The starting design is an antibody Fv whose heavy and light chains sit across strands and a short helix of a Psychrobacter phage tail assembly chaperone protein (E, or 41 or 14).

Target: MSAEKETQSATTLCEFVKLPVGILVDGKRYHDIELTPITVGQSYAASMNARETDLQVLVDLATMTHVPALGRALTYDELDSASRQDGQRLEIARIALEKKEREQATKSA

Starting design: VH: EVTLKESGPALVKPTQTLTLTCTFSGFSISEPLARVGWIRQPPGKALEWLANISGDDTKVYNPSLKNRLTISKDTSKNQVVLTMTNMDPVDTATYYCARLYEGRFDVWGQGTMVTVSS VL: DIQMTQSPSSLSASVGDRVTITCLASEDIKKQLAWYQQKPGKAPKLLIYAASNLFSGVPSRFSGSGSGTDYTLTISSLQPEDFATYYCQQNLSPPYTFGGGTKVEIK

This is the structural model for those sequences.
């Protein structure tokens, strides 16, 4: 995935990631990921469908993590069963995305 | 307000290639998570998903029709184009484009009827 | 491919009746299911997503439930404008597949 695609969304934030192992969904591995910020409302809606044992940080990360080839975000279980290497790559991307969000807010002031 | 509208020929002869254009407004396909899909419905029958395309140019096709379908986009015109080769009378249907968001089609065009007949 | 089996194929009911439509997936779809309403000559409209979430602007008499392979759309008190065909659709993974439809006729 080219770095130019990741930077061209200046008014609408996202972070593109290519996962080394790939997320397993219905017998197929998906390596191309699009992360987007979520609102408090989206986090709450995801939490209302979560199990009591689900960790909130993973609920939020799954909700942020989209698979273009699936046209949807990951489920909690899909994220939870991901390789540790992929999980680390996603966390790095989330942090980068949050930094972009803060920087864009200060520029629009 | 998000809207989509299909355009293309109403009548196609067997073996010909169908080209359909979806023109939409109220969103850009370059926005994160924006995707447009095509669904068809033969008269009196169920809905069948055909293909979708995302802003990052990820294309997904119904495998039963994969050799016949091509989907593309023109971001500056807010258009998505579906091409289907080797049309047959069984392909007679209403063709819809729709916005795909979070795995669901939340806004649909009105549909365009395509008849395949000698 | 994930097959969606919808029942009944048609039903007739009176205004005010509670109507239940069932959708069975060929494998666990993890609540990745949407319901659509389609009136004659019109495009489908989204009613329910993620098995149980009501789409914006949809009347509260519509509700969805289920998990695993078994899903249900319920209309708690049928209204004259609810005459339509209803489709479920799995969105766990492509190909996105629809049920065969349930035609609801109002007496």
């Amino acid at each position: 995935m080219s770095a130019e695609k990741e930077t061209q969304s200046a008014t609408t934030l996202c972070e593109f990631v290519k996962l080394p192992v790939g997320i397993l969904v219905d017998g197929k591995r998906y390596h191309d990921i699009e992360l987007t910020p979520i609102t408090v409302g989206q986090s709450y809606a995801a939490s209302m469908n979560a199990r009591e044992t689900d960790l909130q940080v993973l609920v939020d990360l799954a909700t942020m993590t989209h698979v273009p080839a699936l046209g949807r975000a990951l489920t909690y279980d899909e994220l939870d069963s991901a390789s540790r290497q992929d999980g680390q790559r996603l966390e790095i991307a989330r942090i980068a995305l949050e930094k972009k969000e803060r920087e864009q807010a200060t520029k629009s002031a | 307000e998000v809207t989509l509208k299909e355009s293309g020929p109403a009548l196609v002869k067997p073996t010909q290639t169908l080209t359909l254009t979806c023109t939409f407004s109220g969103f850009s396909i370059s926005e994160p998570l924006a995707r447009v899909g095509w669904i068809r419905q033969p008269p009196g029958k169920a809905l069948e998903w055909l293909a979708n395309i995302s802003g990052d140019d990820t294309k997904v096709y119904n495998p039963s029709l994969k050799n016949r379908l091509t989907i593309s986009k023109d971001t500056s015109k807010n258009q998505v184009v579906l091409t289907m080769t080797n049309m047959d009378p069984v392909d007679t249907a209403t063709y819809y484009c729709a916005r795909l968001y979070e795995g669901r089609f939340d806004v649909w065009g009105q549909g365009t009827m395509v008849t395949v007949s000698s | 491919d994930i097959q969606m089996t919808q029942s009944p194929s048609s039903l007739s009911a009176s205004v005010g009746d509670r109507v239940t439509i069932t959708c069975l997936a060929s494998e666990d779809i993890k609540k990745q299911l949407a319901w659509y309403q389609q009136k004659p000559g019109k495009a489908p409209k989204l009613l329910i997503y993620a098995a149980s979430n009501l789409f914006s602007g949809v009347p509260s008499r519509f509700s969805g439930s289920g998990s695993g392979t078994d899903y249900t759309l319920t209309i708690s008190s049928l209204q004259p404008e609810d005459f339509a065909t209803y489709y479920c659709q799995q969105n766990l993974s492509p190909p996105y597949t629809f049920g065969g439809g349930t035609k609801v006729e109002i007496k």

All structures and binding outcomes here are computed predictions, not measurements. Antibody residues carry H: or L: and are numbered sequentially along each chain; unprefixed residues are the target's.

H:Leu33 rests against Thr36 and His66, H:Arg35 forms a salt bridge with Glu34, and H:Thr58 and H:Val60 cover the helix around Ala69. H:Gly103 pairs backbones with Gly71. The third light-chain loop hydrogen-bonds to Asp26, Leu70 and Arg72.

The first mutant, H:Thr58→Ile with L:Ser93→Arg and L:Tyr96→His, greatly underperforms the start in silico. It has no reliable pose. The serine and tyrosine originally bond to Asp26 and the Leu70 backbone, and their replacements may not fit that geometry.

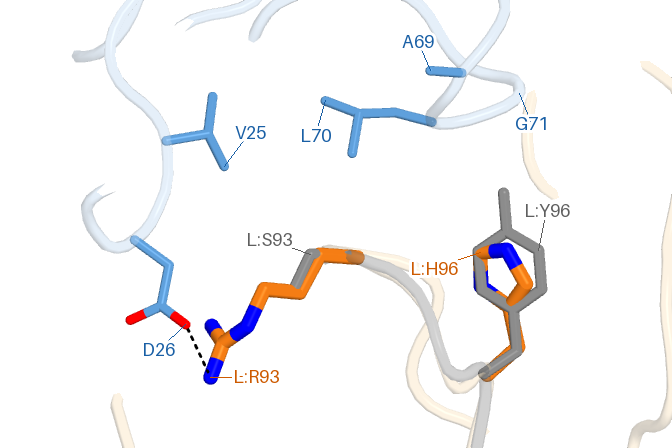
L:Ser93→Arg and L:Tyr96→His near Asp26 and Leu70, with old side chains gray, new ones orange and target residues blue. Each close-up shows one of several predicted models, with close polar atoms joined by dashes; a bond that most other predictions lack is treated as absent in the text.

Pairing H:Leu33→Tyr with L:Glu27→Tyr also underperforms badly, leaving placement uncertain. Removing an acid near Asp26 should ease repulsion, but either ring may be too bulky for its site.

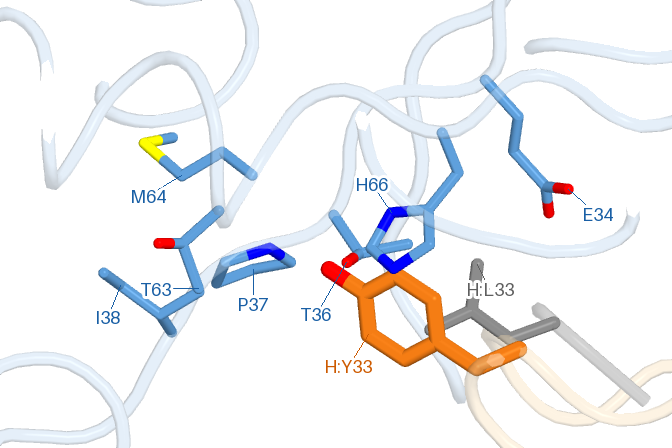
H:Leu33→Tyr overlaid on the earlier pose, near Thr36 and His66.

H:Val60→Leu plus L:Ser93→Ile underperforms by a wide margin, again without a dependable pose. Isoleucine cannot reproduce serine's side-chain hydrogen bond to Asp26, and leucine might crowd Ala69.

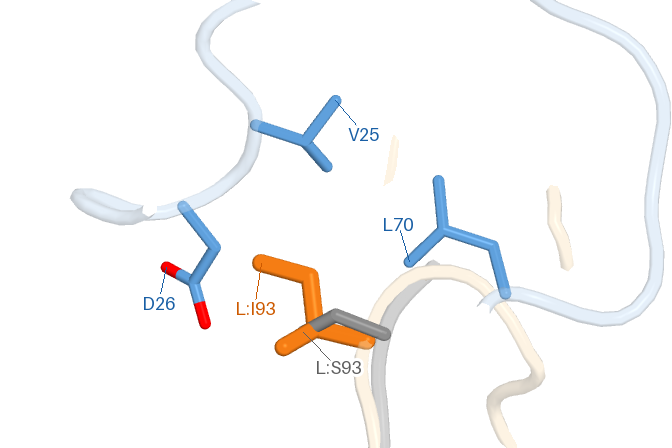
L:Ser93→Ile overlaid on the earlier pose, near Asp26.

With H:Gly103→Ser, L:Asn53→Thr and L:Asn91→Phe, the mutant underperforms. Backbone bonds to Gly71 and Arg72 survive, and L:Lys30 gains contact with Thr75. However, L:Pro94 leaves Leu70, and L:53 loses its faint touch on Asn49.

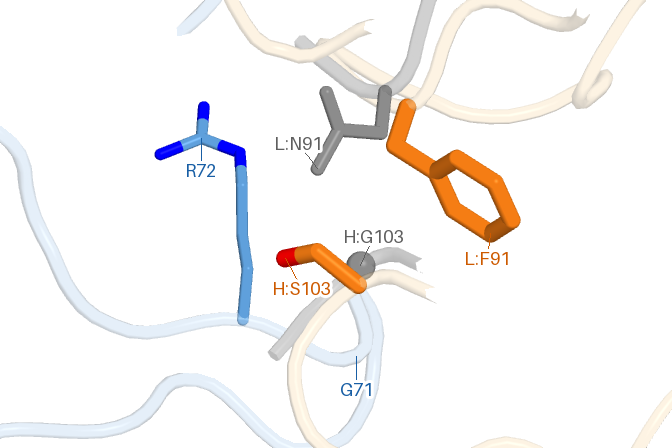
H:Gly103→Ser and L:Asn91→Phe beside Gly71 and Arg72.

H:Gly55→Arg with L:Leu92→Tyr outperforms the start in silico and becomes the working design. Where glycine makes no lasting contact, arginine lies against Phe16 and forms a salt bridge with Glu34. Tyrosine keeps the backbone bond to Arg72, adds packing against Val25 and Asp26, and hydrogen-bonds to the Asp26 backbone. Together, these gains apparently outweigh lost contacts with Cys14, His66 and Leu70.

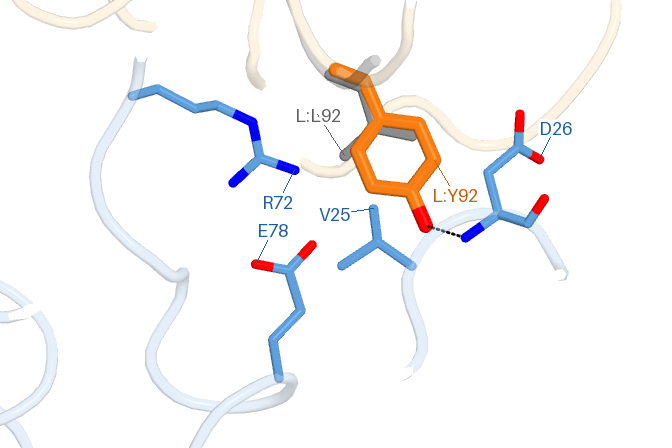
L:Leu92→Tyr among Val25, Asp26 and Arg72.

Combining L:Lys30→Ser, L:Asn91→Ser and L:Tyr92→Asp underperforms the working design. Aspartate gains a salt bridge to Arg72, but gives up the ring's packing and sits near the acidic Asp26 and Glu78, which may offset the attraction. L:91 also loses its backbone bond to Arg72.

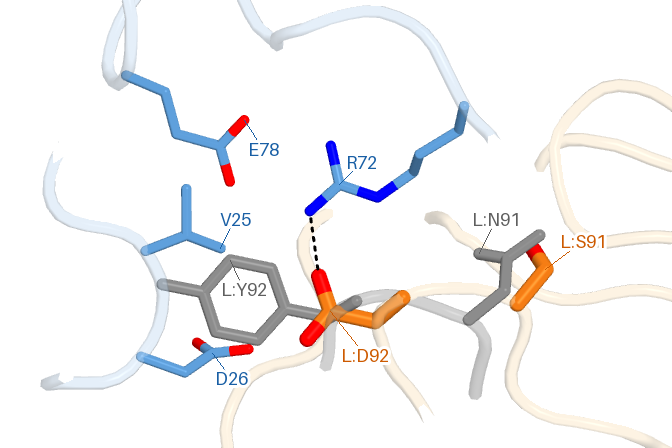
L:Tyr92→Asp and L:Asn91→Ser near Asp26, Arg72 and Glu78.

H:Arg35→Lys, L:Glu27→Val and L:Lys30→Asn together roughly match the working design and are not kept. Lysine contacts Pro68 and Gly71 but drops the Glu34 salt bridge. Asparagine's new hydrogen bond to Thr75 and the removal of an acid near Asp26 may compensate.

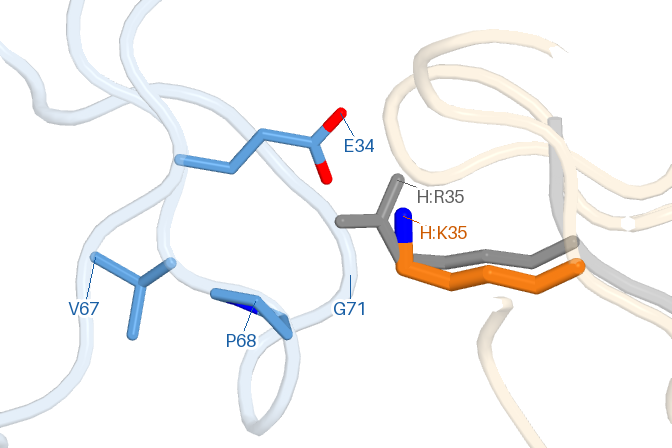
H:Arg35→Lys near Glu34, Pro68 and Gly71.

When H:Pro32→Leu accompanies H:Arg35→Lys, the mutant underperforms. Leucine trades contact with Thr12 for Thr11 and Thr36, even pairing backbones with Thr11. Yet H:Leu33 loses Thr36 and the H:35 salt bridge disappears, so the new contacts may not repay the old.

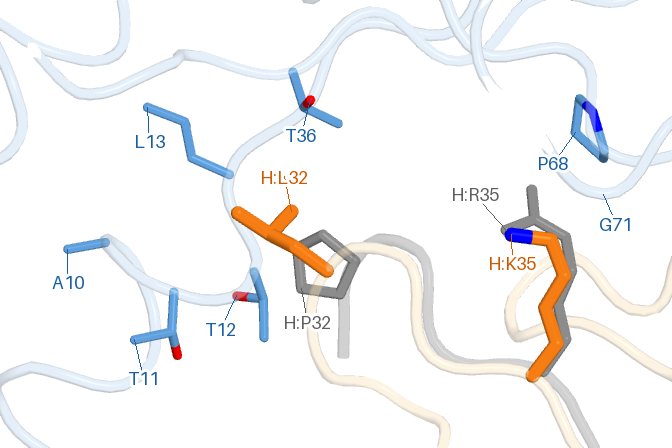
H:Pro32→Leu and H:Arg35→Lys with Thr11, Thr36 and Gly71.

H:Tyr101→Asn with L:Ser93→Gly underperforms too. Neither residue at H:101 holds the target steadily, whereas glycine gives up serine's bond and packing with Asp26. That is a plausible cost, though H:Arg35 also loses its bridge to Glu34.

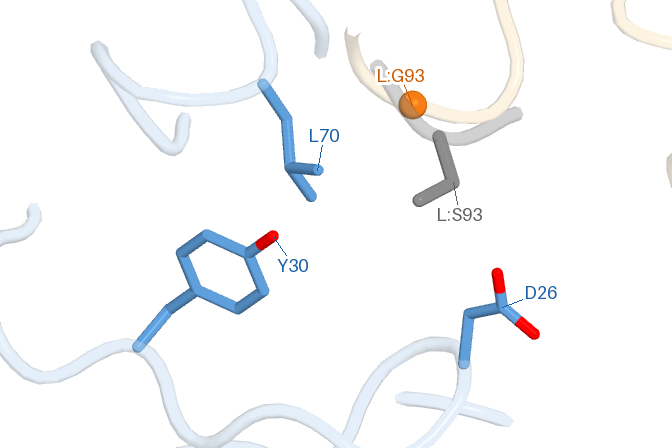
L:Ser93→Gly near Asp26 and Leu70.

A mutant carrying H:Arg35→Glu and H:Thr58→Ile underperforms severely. No trustworthy pose emerges, but reversing the charge beside Glu34 would be expected to turn attraction into repulsion.

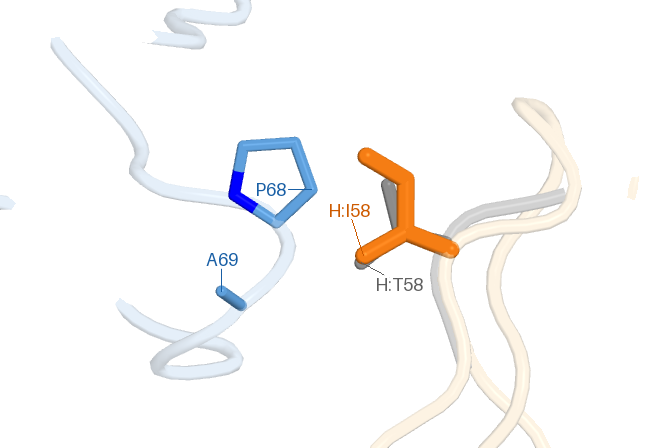
H:Thr58→Ile overlaid on the earlier pose, beside Pro68 and Ala69.

A mutant carrying H:Leu33→Lys, H:Arg35→Ile and H:Gly103→Ser outperforms in silico, and all three substitutions carry forward. Lysine, with its long hydrocarbon stem, preserves packing against Thr36 and His66, while its backbone gains a bond to Glu34. Isoleucine gives up the salt bridge and only grazes the target, showing that this bridge is dispensable here. Serine retains the Gly71 backbone pairing, and L:Tyr96 gains a bond to the Ala69 backbone.

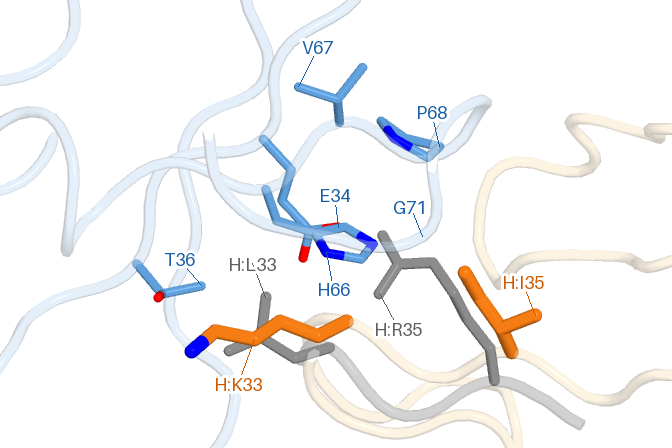
H:Leu33→Lys and H:Arg35→Ile near Glu34, Thr36 and His66.

Adding H:Thr58→Ile and L:Gln32→Phe outperforms again, giving a new working design. Isoleucine keeps Pro68 and Ala69 and reaches Asp32; phenylalanine keeps Arg72 and reaches Thr75. Broader packing probably helps, although H:Asp56 leaves Pro68 and approaches the like-charged Glu34. The earlier setbacks involving H:Ile58 may therefore reflect its companion substitutions or different surroundings.

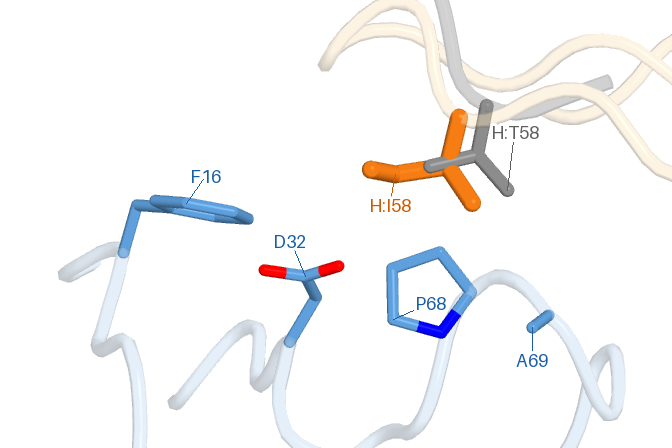
H:Thr58→Ile with Asp32, Pro68 and Ala69.

H:Pro32→Thr plus L:Glu27→Asn underperforms this design. Proline nestles against Thr11, Thr12 and Cys14, whereas threonine only brushes Thr12, and neighboring H:Lys33 loses its backbone bond to Glu34. Proline's rigidity may help position this loop. Removing the acid near Asp26 does not make up the difference.

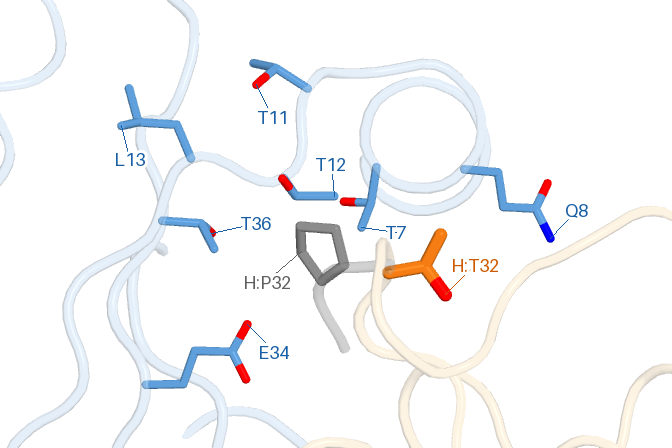
H:Pro32→Thr near Thr11, Thr12 and Glu34.

The reversion H:Lys33→Leu, combined with H:Ser54→Leu, underperforms heavily. H:Leu54 presses against Pro68, which serine hardly reaches, but H:33 retains only His66, and other heavy-chain contacts with Thr11, Phe16 and Pro68 vanish. The added bulk at H:54 may displace its neighbors.

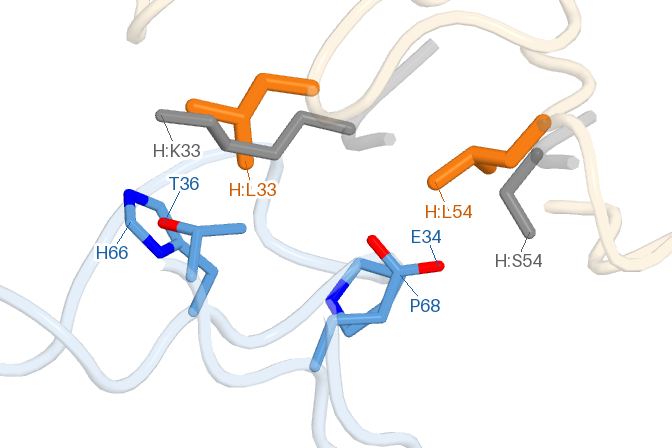
H:Lys33→Leu and H:Ser54→Leu near His66 and Pro68.

Together, H:Ile58→Pro, H:Val60→Thr and L:Ser93→Glu greatly underperform, and the complex cannot be placed reliably. Glutamate would face the acidic Asp26, while proline and threonine could disturb packing over the helix.

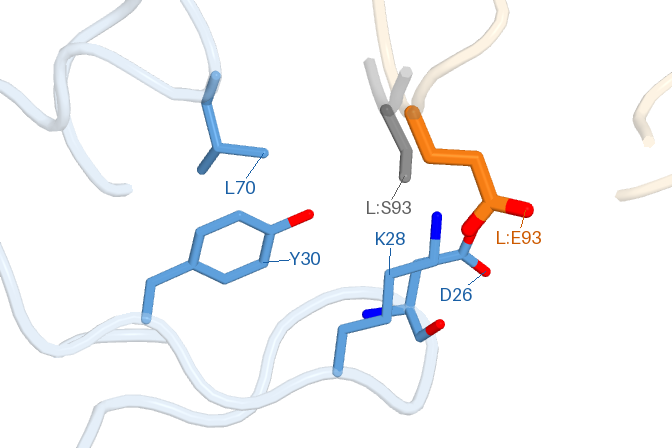
L:Ser93→Glu overlaid on the earlier pose, near Asp26 and Lys28.

H:Lys33→Leu with L:Tyr92→Asp comes out about level, so the working design stands. Leucine keeps lysine's contacts this time, pointing to H:Leu54 as the likelier cause of the earlier drop. Aspartate again trades packing for an Arg72 salt bridge near two acids; a new bridge from L:Lys30 to Asp26 may cushion that exchange.

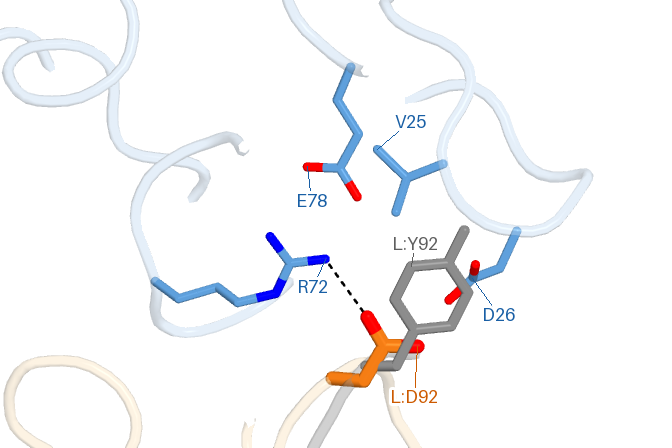
L:Tyr92→Asp among Asp26, Arg72 and Glu78.

With H:Pro32→Asp, H:Asp56→Arg and H:Val60→Ile, the mutant underperforms in silico. Arginine keeps the Phe16 contact and removes a like charge near Glu34. However, aspartate forfeits proline's packing, isoleucine only skims Ala69, and H:Lys33 exchanges its backbone bond to Glu34 for a hydrogen bond to Thr36.

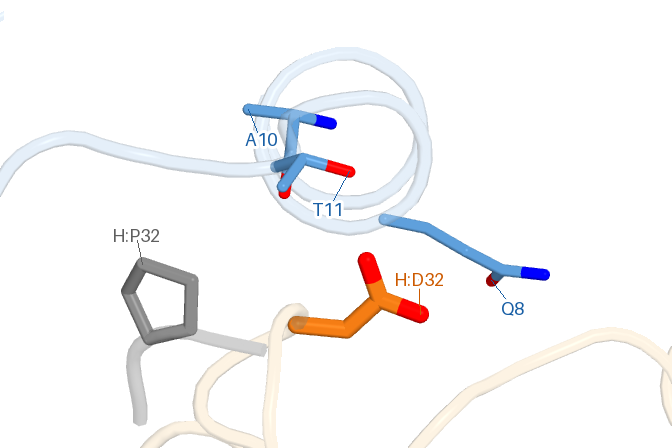
H:Pro32→Asp near Gln8 and Thr11, with the old binder overlaid on the new pose.

H:Arg55→Asn plus H:Ser103→Gln underperforms sharply, with no credible pose to explain why. Asparagine may be too short to reach Glu34, and glutamine may be too large where the backbone meets Gly71.

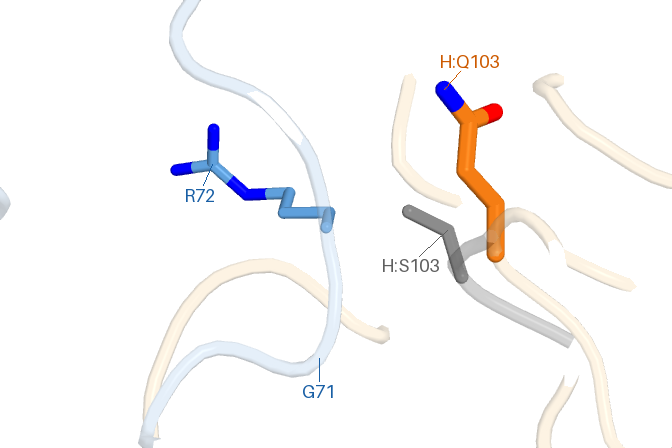
H:Ser103→Gln overlaid on the earlier pose, beside Gly71 and Arg72.

The best design overall carries H:Leu33→Lys, H:Arg35→Ile, H:Gly55→Arg, H:Thr58→Ile, H:Gly103→Ser, L:Gln32→Phe and L:Leu92→Tyr. It far outperforms the start in silico, and its interface is confidently predicted.

Final design: VH: EVTLKESGPALVKPTQTLTLTCTFSGFSISEPKAIVGWIRQPPGKALEWLANISRDDIKVYNPSLKNRLTISKDTSKNQVVLTMTNMDPVDTATYYCARLYESRFDVWGQGTMVTVSS VL: DIQMTQSPSSLSASVGDRVTITCLASEDIKKFLAWYQQKPGKAPKLLIYAASNLFSGVPSRFSGSGSGTDYTLTISSLQPEDFATYYCQQNYSPPYTFGGGTKVEIK

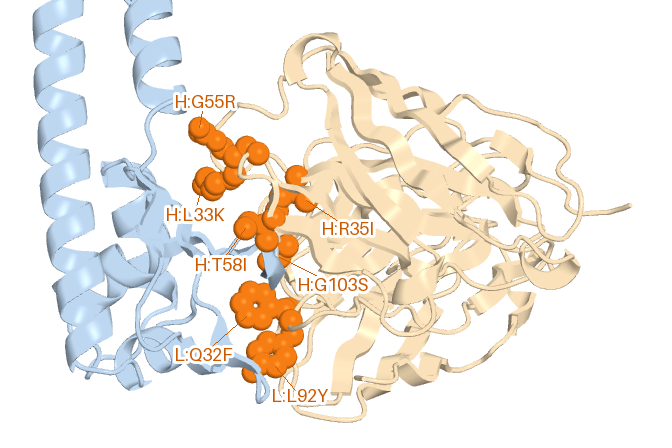
The final complex, with the target pale blue, the binder pale orange and side chains that differ from the start as orange spheres.

Against this target, the predictions favor broad packing around preserved hydrogen bonds. On the heavy chain, that means proline at H:32 against Thr11, Thr12 and Cys14, lysine or leucine at H:33 over Thr36 and His66, and a long arginine at H:55 reaching Glu34. Aliphatic side chains at H:35, H:58 and H:60 suit Pro68 and Ala69, while a small residue at H:103 pairs backbones with Gly71. On the light chain, they favor aromatics at L:32 and L:92 around Arg72, serine at L:93 for Asp26, and tyrosine at L:96 for the helix backbone. Because the substitutions come in groups, these individual preferences remain inferences.

The predictions argue against replacing H:Pro32 or L:Ser93, since every mutant that does so underperforms. They also discourage an acid at H:35 facing Glu34, an aromatic at H:33, and added bulk at H:54, at H:60 or beyond serine at H:103.